# Reshaping a nanobody against the flagellar chaperone FliS

The target was FliS, a flagellar secretion chaperone from Alphaproteobacteria.

Target sequence: MNYGYDEVMTASQPHLLVMLYREALAALKASTVAIERGDIEMRWRASSKATNIIAHLYLTLDLERGGDVARNLSRIYTYILRRLPDINLKNDPGPAQESASLLEPLLTSWENLDIQISHINKGTTLNDSN

Starting nanobody, numbered sequentially along the chain: QVQLQESGGGLVQAGGSLRLSCAASGRTGSINQVAWFRQTPGKEREFVAAINWINGQTLYADSVKGRLTISRGNAKNTVSLQMNVLKPDDTAVYYCAALASPTSDEYPYWGQGTQVTVSS

Backbone model:
């Protein structure tokens, strides 16, 4: 039973979110490179991949348990999904740059959380506050 | 997981039209992209057109631009390829392919193909 890709799709662990964010940012950058090169196929493939990743992140949000964080992420993802079509419709790198600026601080937050959880899993016990 | 079935192929005279359909079944909720490819004997499989399922944006090979139109079909979980002003060079087996992973660049799901034959 190989669950590697299935586990990514069914688990919102910090390292899985980090991977998805990095893939989305790389795809957004690739779309701007495609515009510079006049490469319509690369532009379409890159913007499509970014769209697919952001749609996946949106669809897997846990609004019941995520509170204000999940609601804020929902607004960011839906905004990005409305902007990304203009990469192709207008041959415009602006939506890619804007989306990257929204995702980068979130990626940093996920990276910090992933490090903290990795540290805990290596046997670090709770520090006592007295 | 995802099964694809093409239909609508057949024999048509040059200058004529055909509409191909691709019906998806199984775990279709995760499909994010559908594409058409074609293959003639002795040649490599050739990209024809693709549609992003999320935003409806389309991509076409230069050889078919302006003559073929990919769109979501009227029936649930279907994609159509409208083929106009057909030429003998369009004779091929046409395959539907689907992508269901947000990060993959390769199509893991393929139909069995439908023959299109364009006579002079």
């Amino acid at each position: 039973m190989n669950y590697g890709y299935d586990e990514v799709m069914t688990a919102s662990q910090p390292h899985l979110l980090v991977m998805l964010y990095r893939e989305a940012l790389a795809a957004l950058k690739a779309s701007t490179v495609a515009i510079e090169r006049g490469d319509i196929e690369m532009r379409w493939r890159a913007s499509s991949k970014a769209t697919n990743i952001i749609a996946h992140l949106y669809l897997t949000l846990d609004l019941e348990r995520g509170g204000d964080v999940a609601r804020n992420l929902s607004r960011i993802y839906t905004y990005i999904l409305r902007r990304l079509p203009d990469i192709n419709l207008k041959n415009d790198p602006g939506p890619a740059q804007e989306s990257a600026s929204l995702l980068e601080p979130l990626l940093t937050s996920w990276e910090n959380l992933d490090i903290q959880i990795s540290h805990i899993n290596k046997g670090t016990t709770l520090n006592d506050s007295n | 997981q995802v099964q694809l079935q093409e239909s609508g192929g057949g024999l048509v005279q040059a200058g004529g039209s055909l509409r191909l359909s691709c019906a998806a079944s199984g775990r279709t909720g995760s499909i994010n992209q559908v594409a058409w490819f074609r293959q003639t004997p002795g040649k490599e499989r050739e990209f024809v057109a693709a549609i992003n399922w999320i935003n409806g944006q389309t991509l076409y090979a230069d050889s078919v631009k302006g003559r073929l139109t990919i769109s979501r079909g009227n029936a649930k979980n279907t994609v159509s390829l409208q083929m106009n002003v057909l030429k003998p060079d369009d004779t091929a087996v046409y395959y539907c392919a689907a992508l269901a992973s947000p990060t993959s660049d390769e199509y893991p799901y393929w139909g069995q193909g439908t023959q299109v034959t364009v006579s002079s």

Every structure and outcome here came from computer prediction, and none was measured in an assay.

## The loops facing the target's Asn52

The first candidate carried P102T and was predicted to grip FliS far more loosely than the template, meaning the best design so far. The binder's Pro102, in CDR3, had rested against the target's Asn52, Ile53 and His56. Threonine kept only the last two, and CDR2 lost contacts with the target's Trp44, Ala55 and Asn88. Proline's ring restricts the backbone, so it may have held the loop in a shape that helped seat the whole binder.

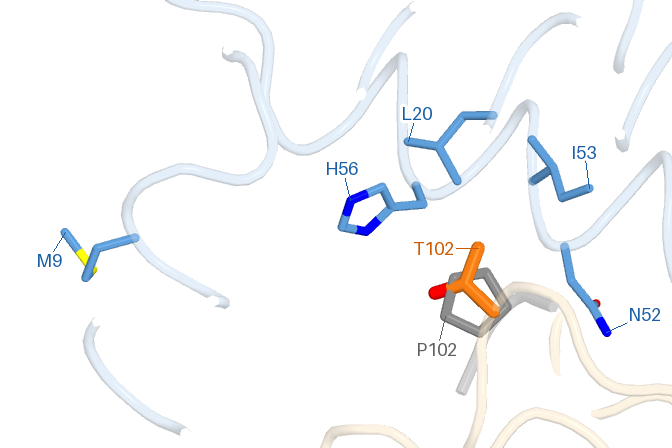
P102T near the target's Asn52, Ile53 and His56, with the old side chain in gray, the new one in orange and target residues in blue. Here and below, any dashes link polar atoms that lie close in one sampled model; the text counts only contacts that most of the models share.

N52L, in CDR2, appeared in the model to impair binding severely. Both chains have an asparagine at position 52, and the binder's had hydrogen-bonded to the target's Ser48 and Asn52. Leucine is similar in size, but its side chain cannot form such bonds. It leaned on the target's Thr51 instead, while the binder shifted and lost contacts at Ile54, Gln57 and Leu59.

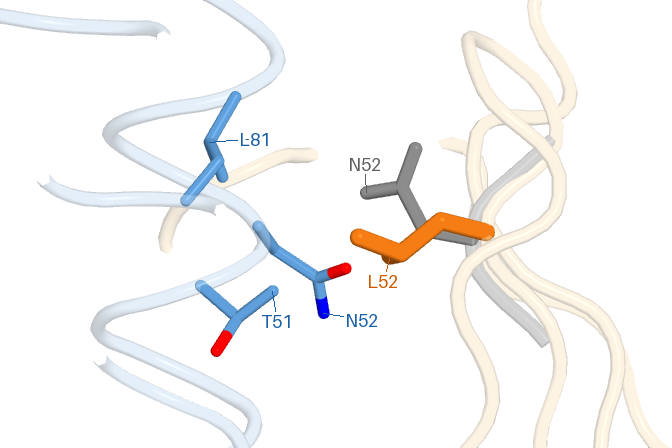
N52L near the target's Thr51 and Asn52, with the old binder overlaid on the new pose.

The complex with the Q33P variant was predicted to be much weaker than the template's. The binder's Gln33, in CDR1, had lain against the target's Trp44, and with proline there the model found no reliable binding arrangement. Proline lacks both glutamine's reach and a backbone NH, so it may have removed that contact and distorted the base of the loop.

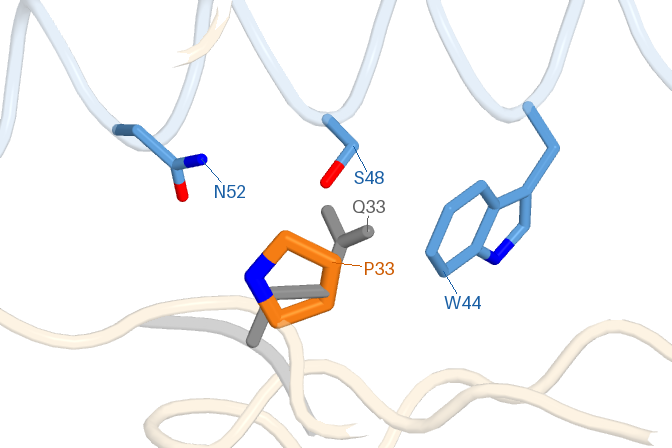
Q33P overlaid on the earlier design's pose, with the target's Trp44, Ser48 and Asn52.

## CDR3 and the surface around the target's Ile53

Once W53L+T103I was made, the binder was expected to hold FliS more tightly than the template did. Binder position 53, in CDR2, made no consistent target contact as either tryptophan or leucine. In CDR3, Ile103 did what threonine had done, packing against the target's Glu23 and Ile53 and making a backbone hydrogen bond to Lys49.

Isoleucine keeps threonine's branching but is more hydrophobic, which could suit a spot beside the target's Ile53. The unchanged contacts did not explain the gain, however, and neither substitution was tested alone. Both were carried forward in the new template.

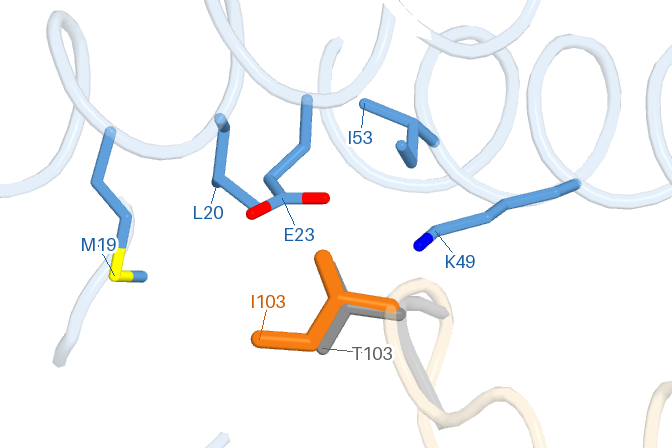
T103I among the target's Leu20, Glu23, Lys49 and Ile53.

P102Y was modelled as weakening the interaction. Tyrosine kept all of proline's target partners, reached Leu20 as well, and added a hydrogen bond to His56. Elsewhere, though, a hydrogen bond that the template made from its Gln33 to the target's Asn52 disappeared. As with threonine, giving up proline seemed to unsettle another loop, and extra local contacts did not make up for it.

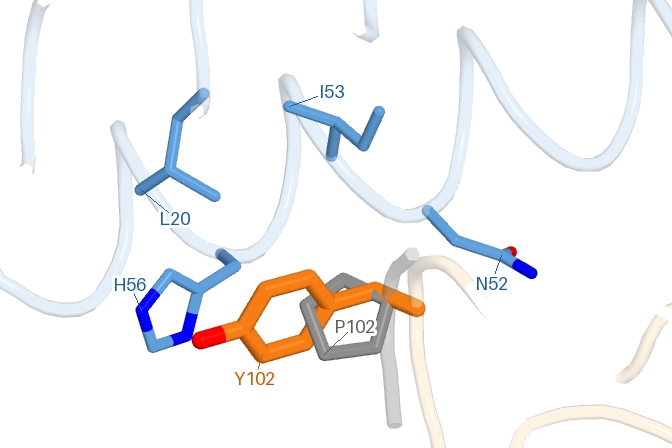
P102Y with the target's Leu20, Asn52, Ile53 and His56.

## CDR2 and the surface around the target's Trp44

The N52T variant was predicted to bind far less tightly than the template. The binder's Asn52 had been hydrogen-bonded to the target's Asn52, and with threonine no dependable pose emerged. Threonine is polar but shorter, and has a hydroxyl in place of an amide, so the site probably required asparagine's particular reach and geometry.

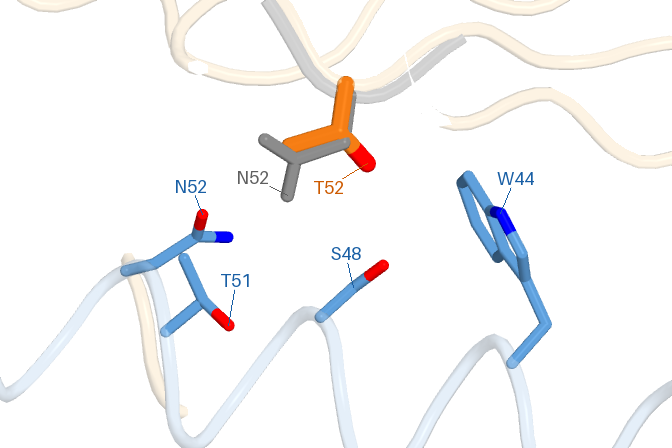
N52T overlaid on the earlier design's pose, near the target's Ser48, Thr51 and Asn52.

With I51F, the computed grip on FliS became much looser. Binder residue 51 only grazed the target's Trp44 before and after, so its own contacts offered no explanation. The bond from the binder's Gln33 to the target's Asn52 was lost, which suggested that the bulkier ring had disturbed the nanobody's internal packing.

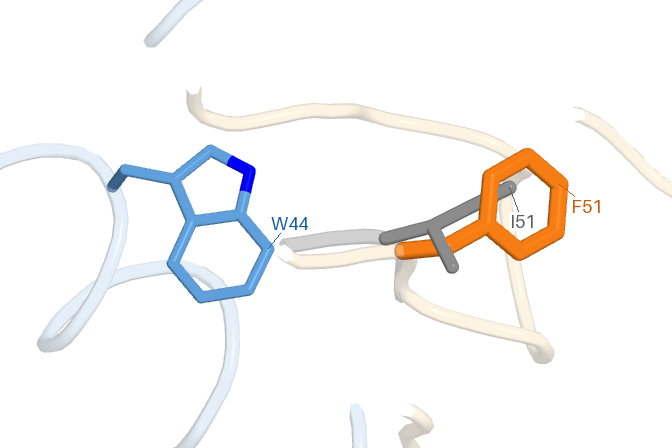
I51F beside the target's Trp44.

N52L, now made on the W53L+T103I template, appeared to damage predicted binding badly. Leucine traded the hydrogen bond to the target's Asn52 for packing against Trp44, Ser48 and Thr51. Meanwhile the binder's Gln33 lost its own bond to that asparagine, and Ile54 came away from the target's Thr51 and Ala55. The leucine touched more residues, but apparently could not keep its neighbors in place.

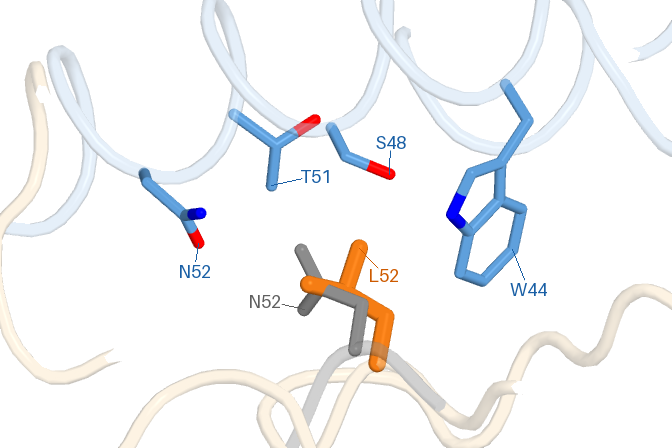
N52L with the target's Trp44, Ser48, Thr51 and Asn52.

The Q57L variant formed a complex predicted to be tighter than the template's. The binder's Gln57, in CDR2, had packed against the target's Pro85 and Asn88, hydrogen-bonding to the backbone of the former and to the latter. Leucine gave up those bonds but kept the packing, extended it to the target's Leu89, and made a backbone hydrogen bond to Trp44.

With a proline and a leucine lining this patch, covering hydrophobic surface was probably worth more than glutamine's polar bonds. Q57L joined W53L+T103I in the template.

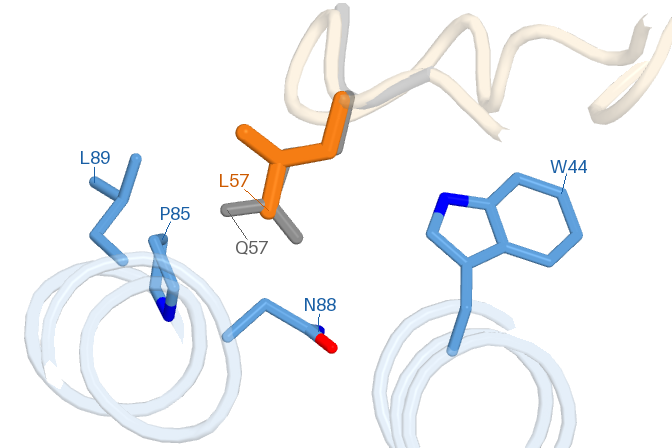
Q57L with the target's Trp44, Pro85, Asn88 and Leu89.

After L57K, the binder was expected to hold the target far more weakly. The leucine had nestled against the target's Pro85, Asn88 and Leu89, whereas the lysine variant could not be placed with confidence. Burying a charge on a largely nonpolar patch is costly, which would fit leucine outperforming both lysine and glutamine here.

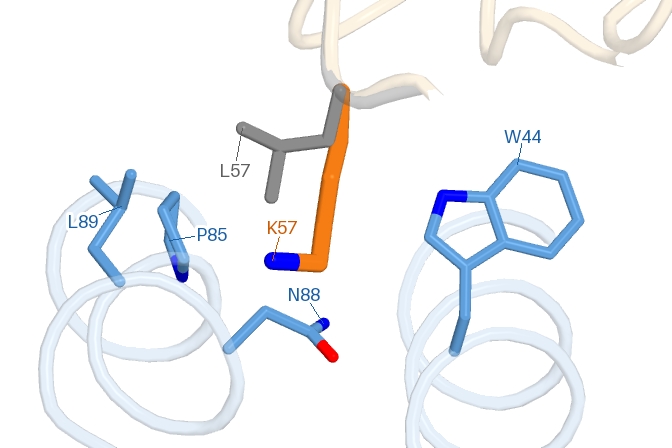
L57K overlaid on the earlier design's pose, with the target's Trp44, Pro85, Asn88 and Leu89.

## Side chains along the target's central helix

In the model, L99Y sharply reduced binding. This CDR3 residue only brushed the target's Asn52, whether leucine or tyrosine. The visible change was at the binder's Ile103, which left the target's Ile53 and met Leu20. The larger ring may have rearranged CDR3 without adding a useful contact of its own.

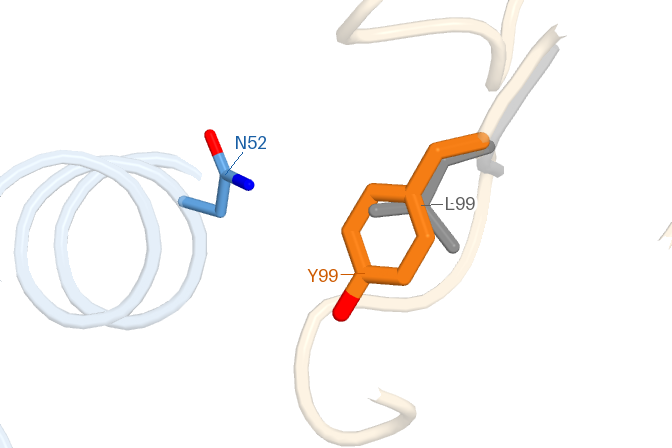
L99Y near the target's Asn52.

The complex with the I54T variant was computed to be much less tight than the template's. The binder's Ile54, in CDR2, had covered the target's Thr51, Asn52 and Ala55, while threonine made no lasting contact. The pose moved, and the binder also lost Thr58's backbone bond to the target's Trp44, Pro102's contact with Asn52 and Ile103's with Glu23. Isoleucine's fit on this stretch of helix seemed to steady the whole interface.

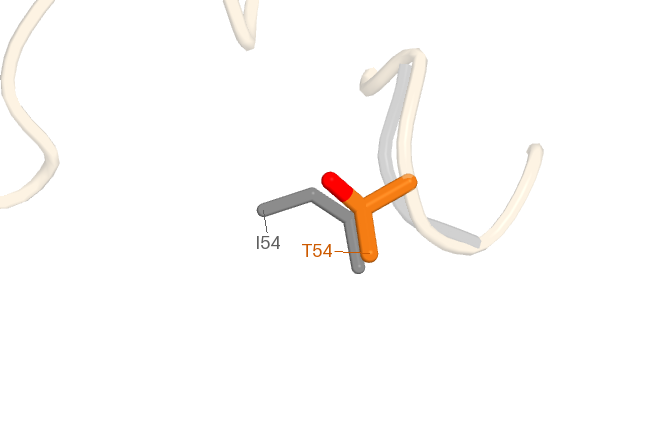
I54T with the old binder overlaid on the new pose, and no target residue close enough to be drawn.

Making A50L+T58Y left the binder with a far weaker predicted grip. Both CDR2 positions had met the target's Trp44, Ala50 by packing and Thr58 through a backbone hydrogen bond. The variant had no trustworthy pose. Larger side chains may have crowded the tryptophan, although the blame could not be assigned to either substitution.

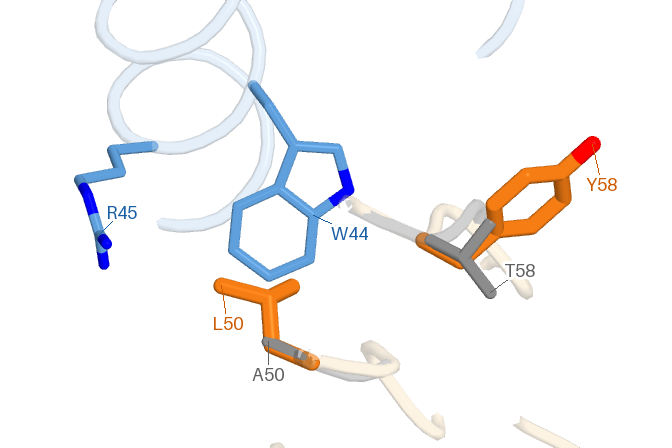
A50L+T58Y overlaid on the earlier design's pose, with the target's Trp44 and Arg45.

## Contacts across CDR2 and CDR3

I103F+Y107W appeared to cut predicted binding steeply. In the binder's CDR3, Ile103 had sat against the target's Glu23 and Ile53, and Tyr107 had only skimmed Arg45. With both enlarged, the model could not settle on a placement. Either ring might have been too big for its space.

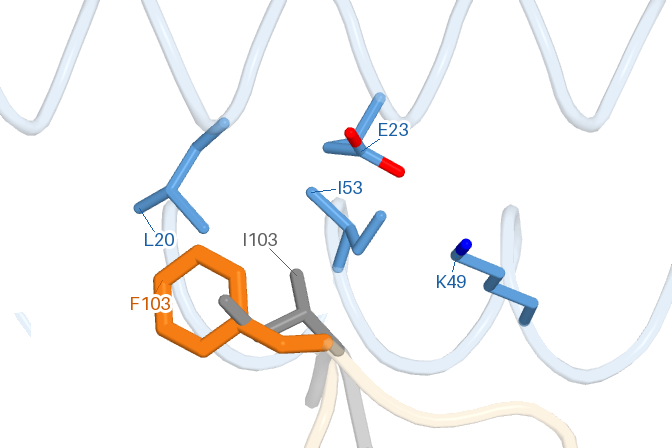
I103F with the target's Leu20, Glu23, Lys49 and Ile53.

The N52W+Y107R variant was expected to bind much less tightly than the template, and its pose was uncertain. Tryptophan replaced the small amide that had bonded to the target's Asn52, while arginine put a positive charge where tyrosine had lain near the target's Arg45. Earlier single substitutions made the loss of the binder's Asn52 a plausible cause, but charge repulsion could also have contributed.

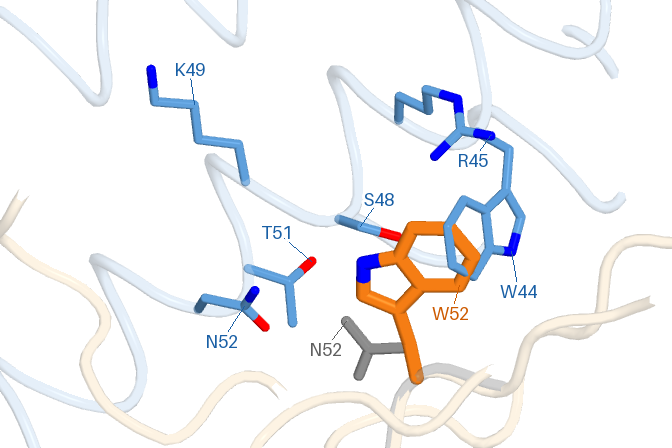
N52W overlaid on the earlier design's pose, near the target's Trp44, Ser48, Thr51 and Asn52.

When N52L was made on the template containing Leu57, the modelled grip was far looser. Leucine again lay against the target's Trp44, Ser48 and Thr51 in place of bonding to Asn52. The binder also lost Gln33's bond to the target's Asn52, Ile54's contact with Thr51 and Leu57's backbone bond to Trp44. The improved packing at position 57 had evidently not made the asparagine dispensable.

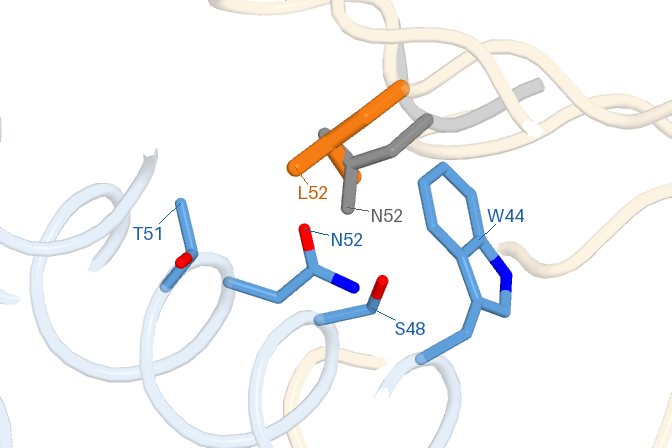
N52L among the target's Trp44, Ser48, Thr51 and Asn52.

I54G+I103L was modelled as greatly impairing binding, and gave no credible pose. Glycine removed the side chain that had covered the target's Thr51, Asn52 and Ala55, and leucine changed the shape of the one beside Glu23 and Ile53. Given the I54T result, glycine was a likely culprit, but the effect of I103L alone remained unknown.

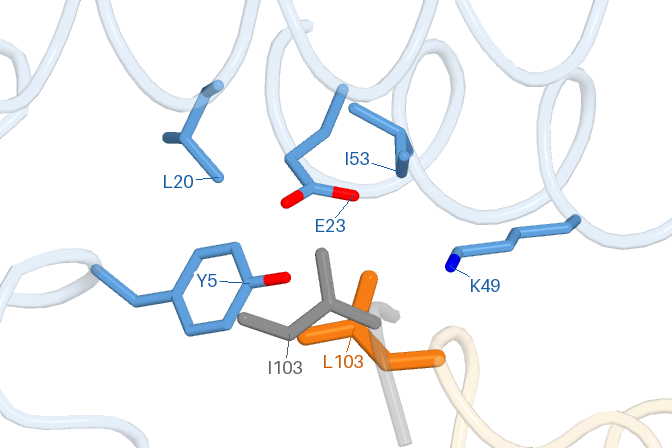
I103L near the target's Leu20, Glu23, Lys49 and Ile53.

The complex with the I54L variant was predicted to be far weaker than the template's. Leucine matches isoleucine in size and is similarly hydrophobic, yet the model no longer placed the binder reliably. It branches one carbon farther from the backbone, which may have spoiled the fit against the target's Thr51, Asn52 and Ala55. With threonine also faring poorly, position 54 seemed to need both isoleucine's shape and its nonpolar surface.

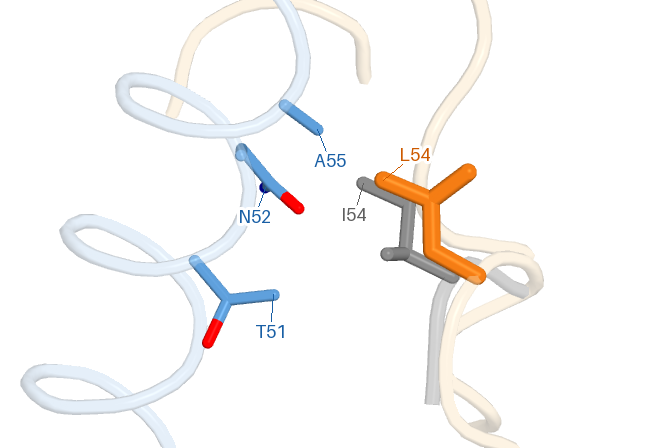
I54L overlaid on the earlier design's pose, with the target's Thr51, Asn52 and Ala55.

## The whole interface

The best design overall carried W53L+Q57L+T103I. It was predicted to bind far better than the starting nanobody, with a confidently modelled interface.

Final sequence: QVQLQESGGGLVQAGGSLRLSCAASGRTGSINQVAWFRQTPGKEREFVAAINLINGLTLYADSVKGRLTISRGNAKNTVSLQMNVLKPDDTAVYYCAALASPISDEYPYWGQGTQVTVSS

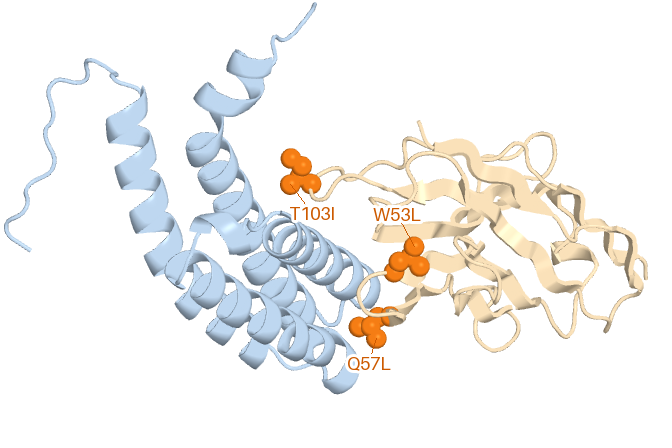
The final complex, with FliS in pale blue, the binder in pale orange and side chains that differ from the start as orange spheres.

The predictions favored a polar center, with the binder's Asn32, Gln33 and Asn52 all hydrogen-bonding to the target's Asn52. Asparagine was preferred over every replacement tried at binder position 52.

Around that center, they favored closely fitted nonpolar side chains: Ile54 on the target's Thr51 and Ala55, Leu57 on Pro85 and Leu89, and Pro102 on Ile53 and His56. Ile103 lay against the target's Glu23 and Ile53, though its benefit was never separated from that of W53L. The binder's Gln33, Ala50 and Leu59 packed around the target's Trp44, which also bonded to the backbone at binder positions 57 and 58. The binder's Asp105 formed a salt bridge with the target's Lys49, but was never varied.

The predictions argued against proline at binder position 33, lysine at 57, and replacing Ile54 or Pro102. They also disfavored aromatic rings at the barely contacting positions 51 and 99, and the paired enlargements at 50 and 58 or at 103 and 107. Added contacts tended to help only when the rest of the interface stayed in place.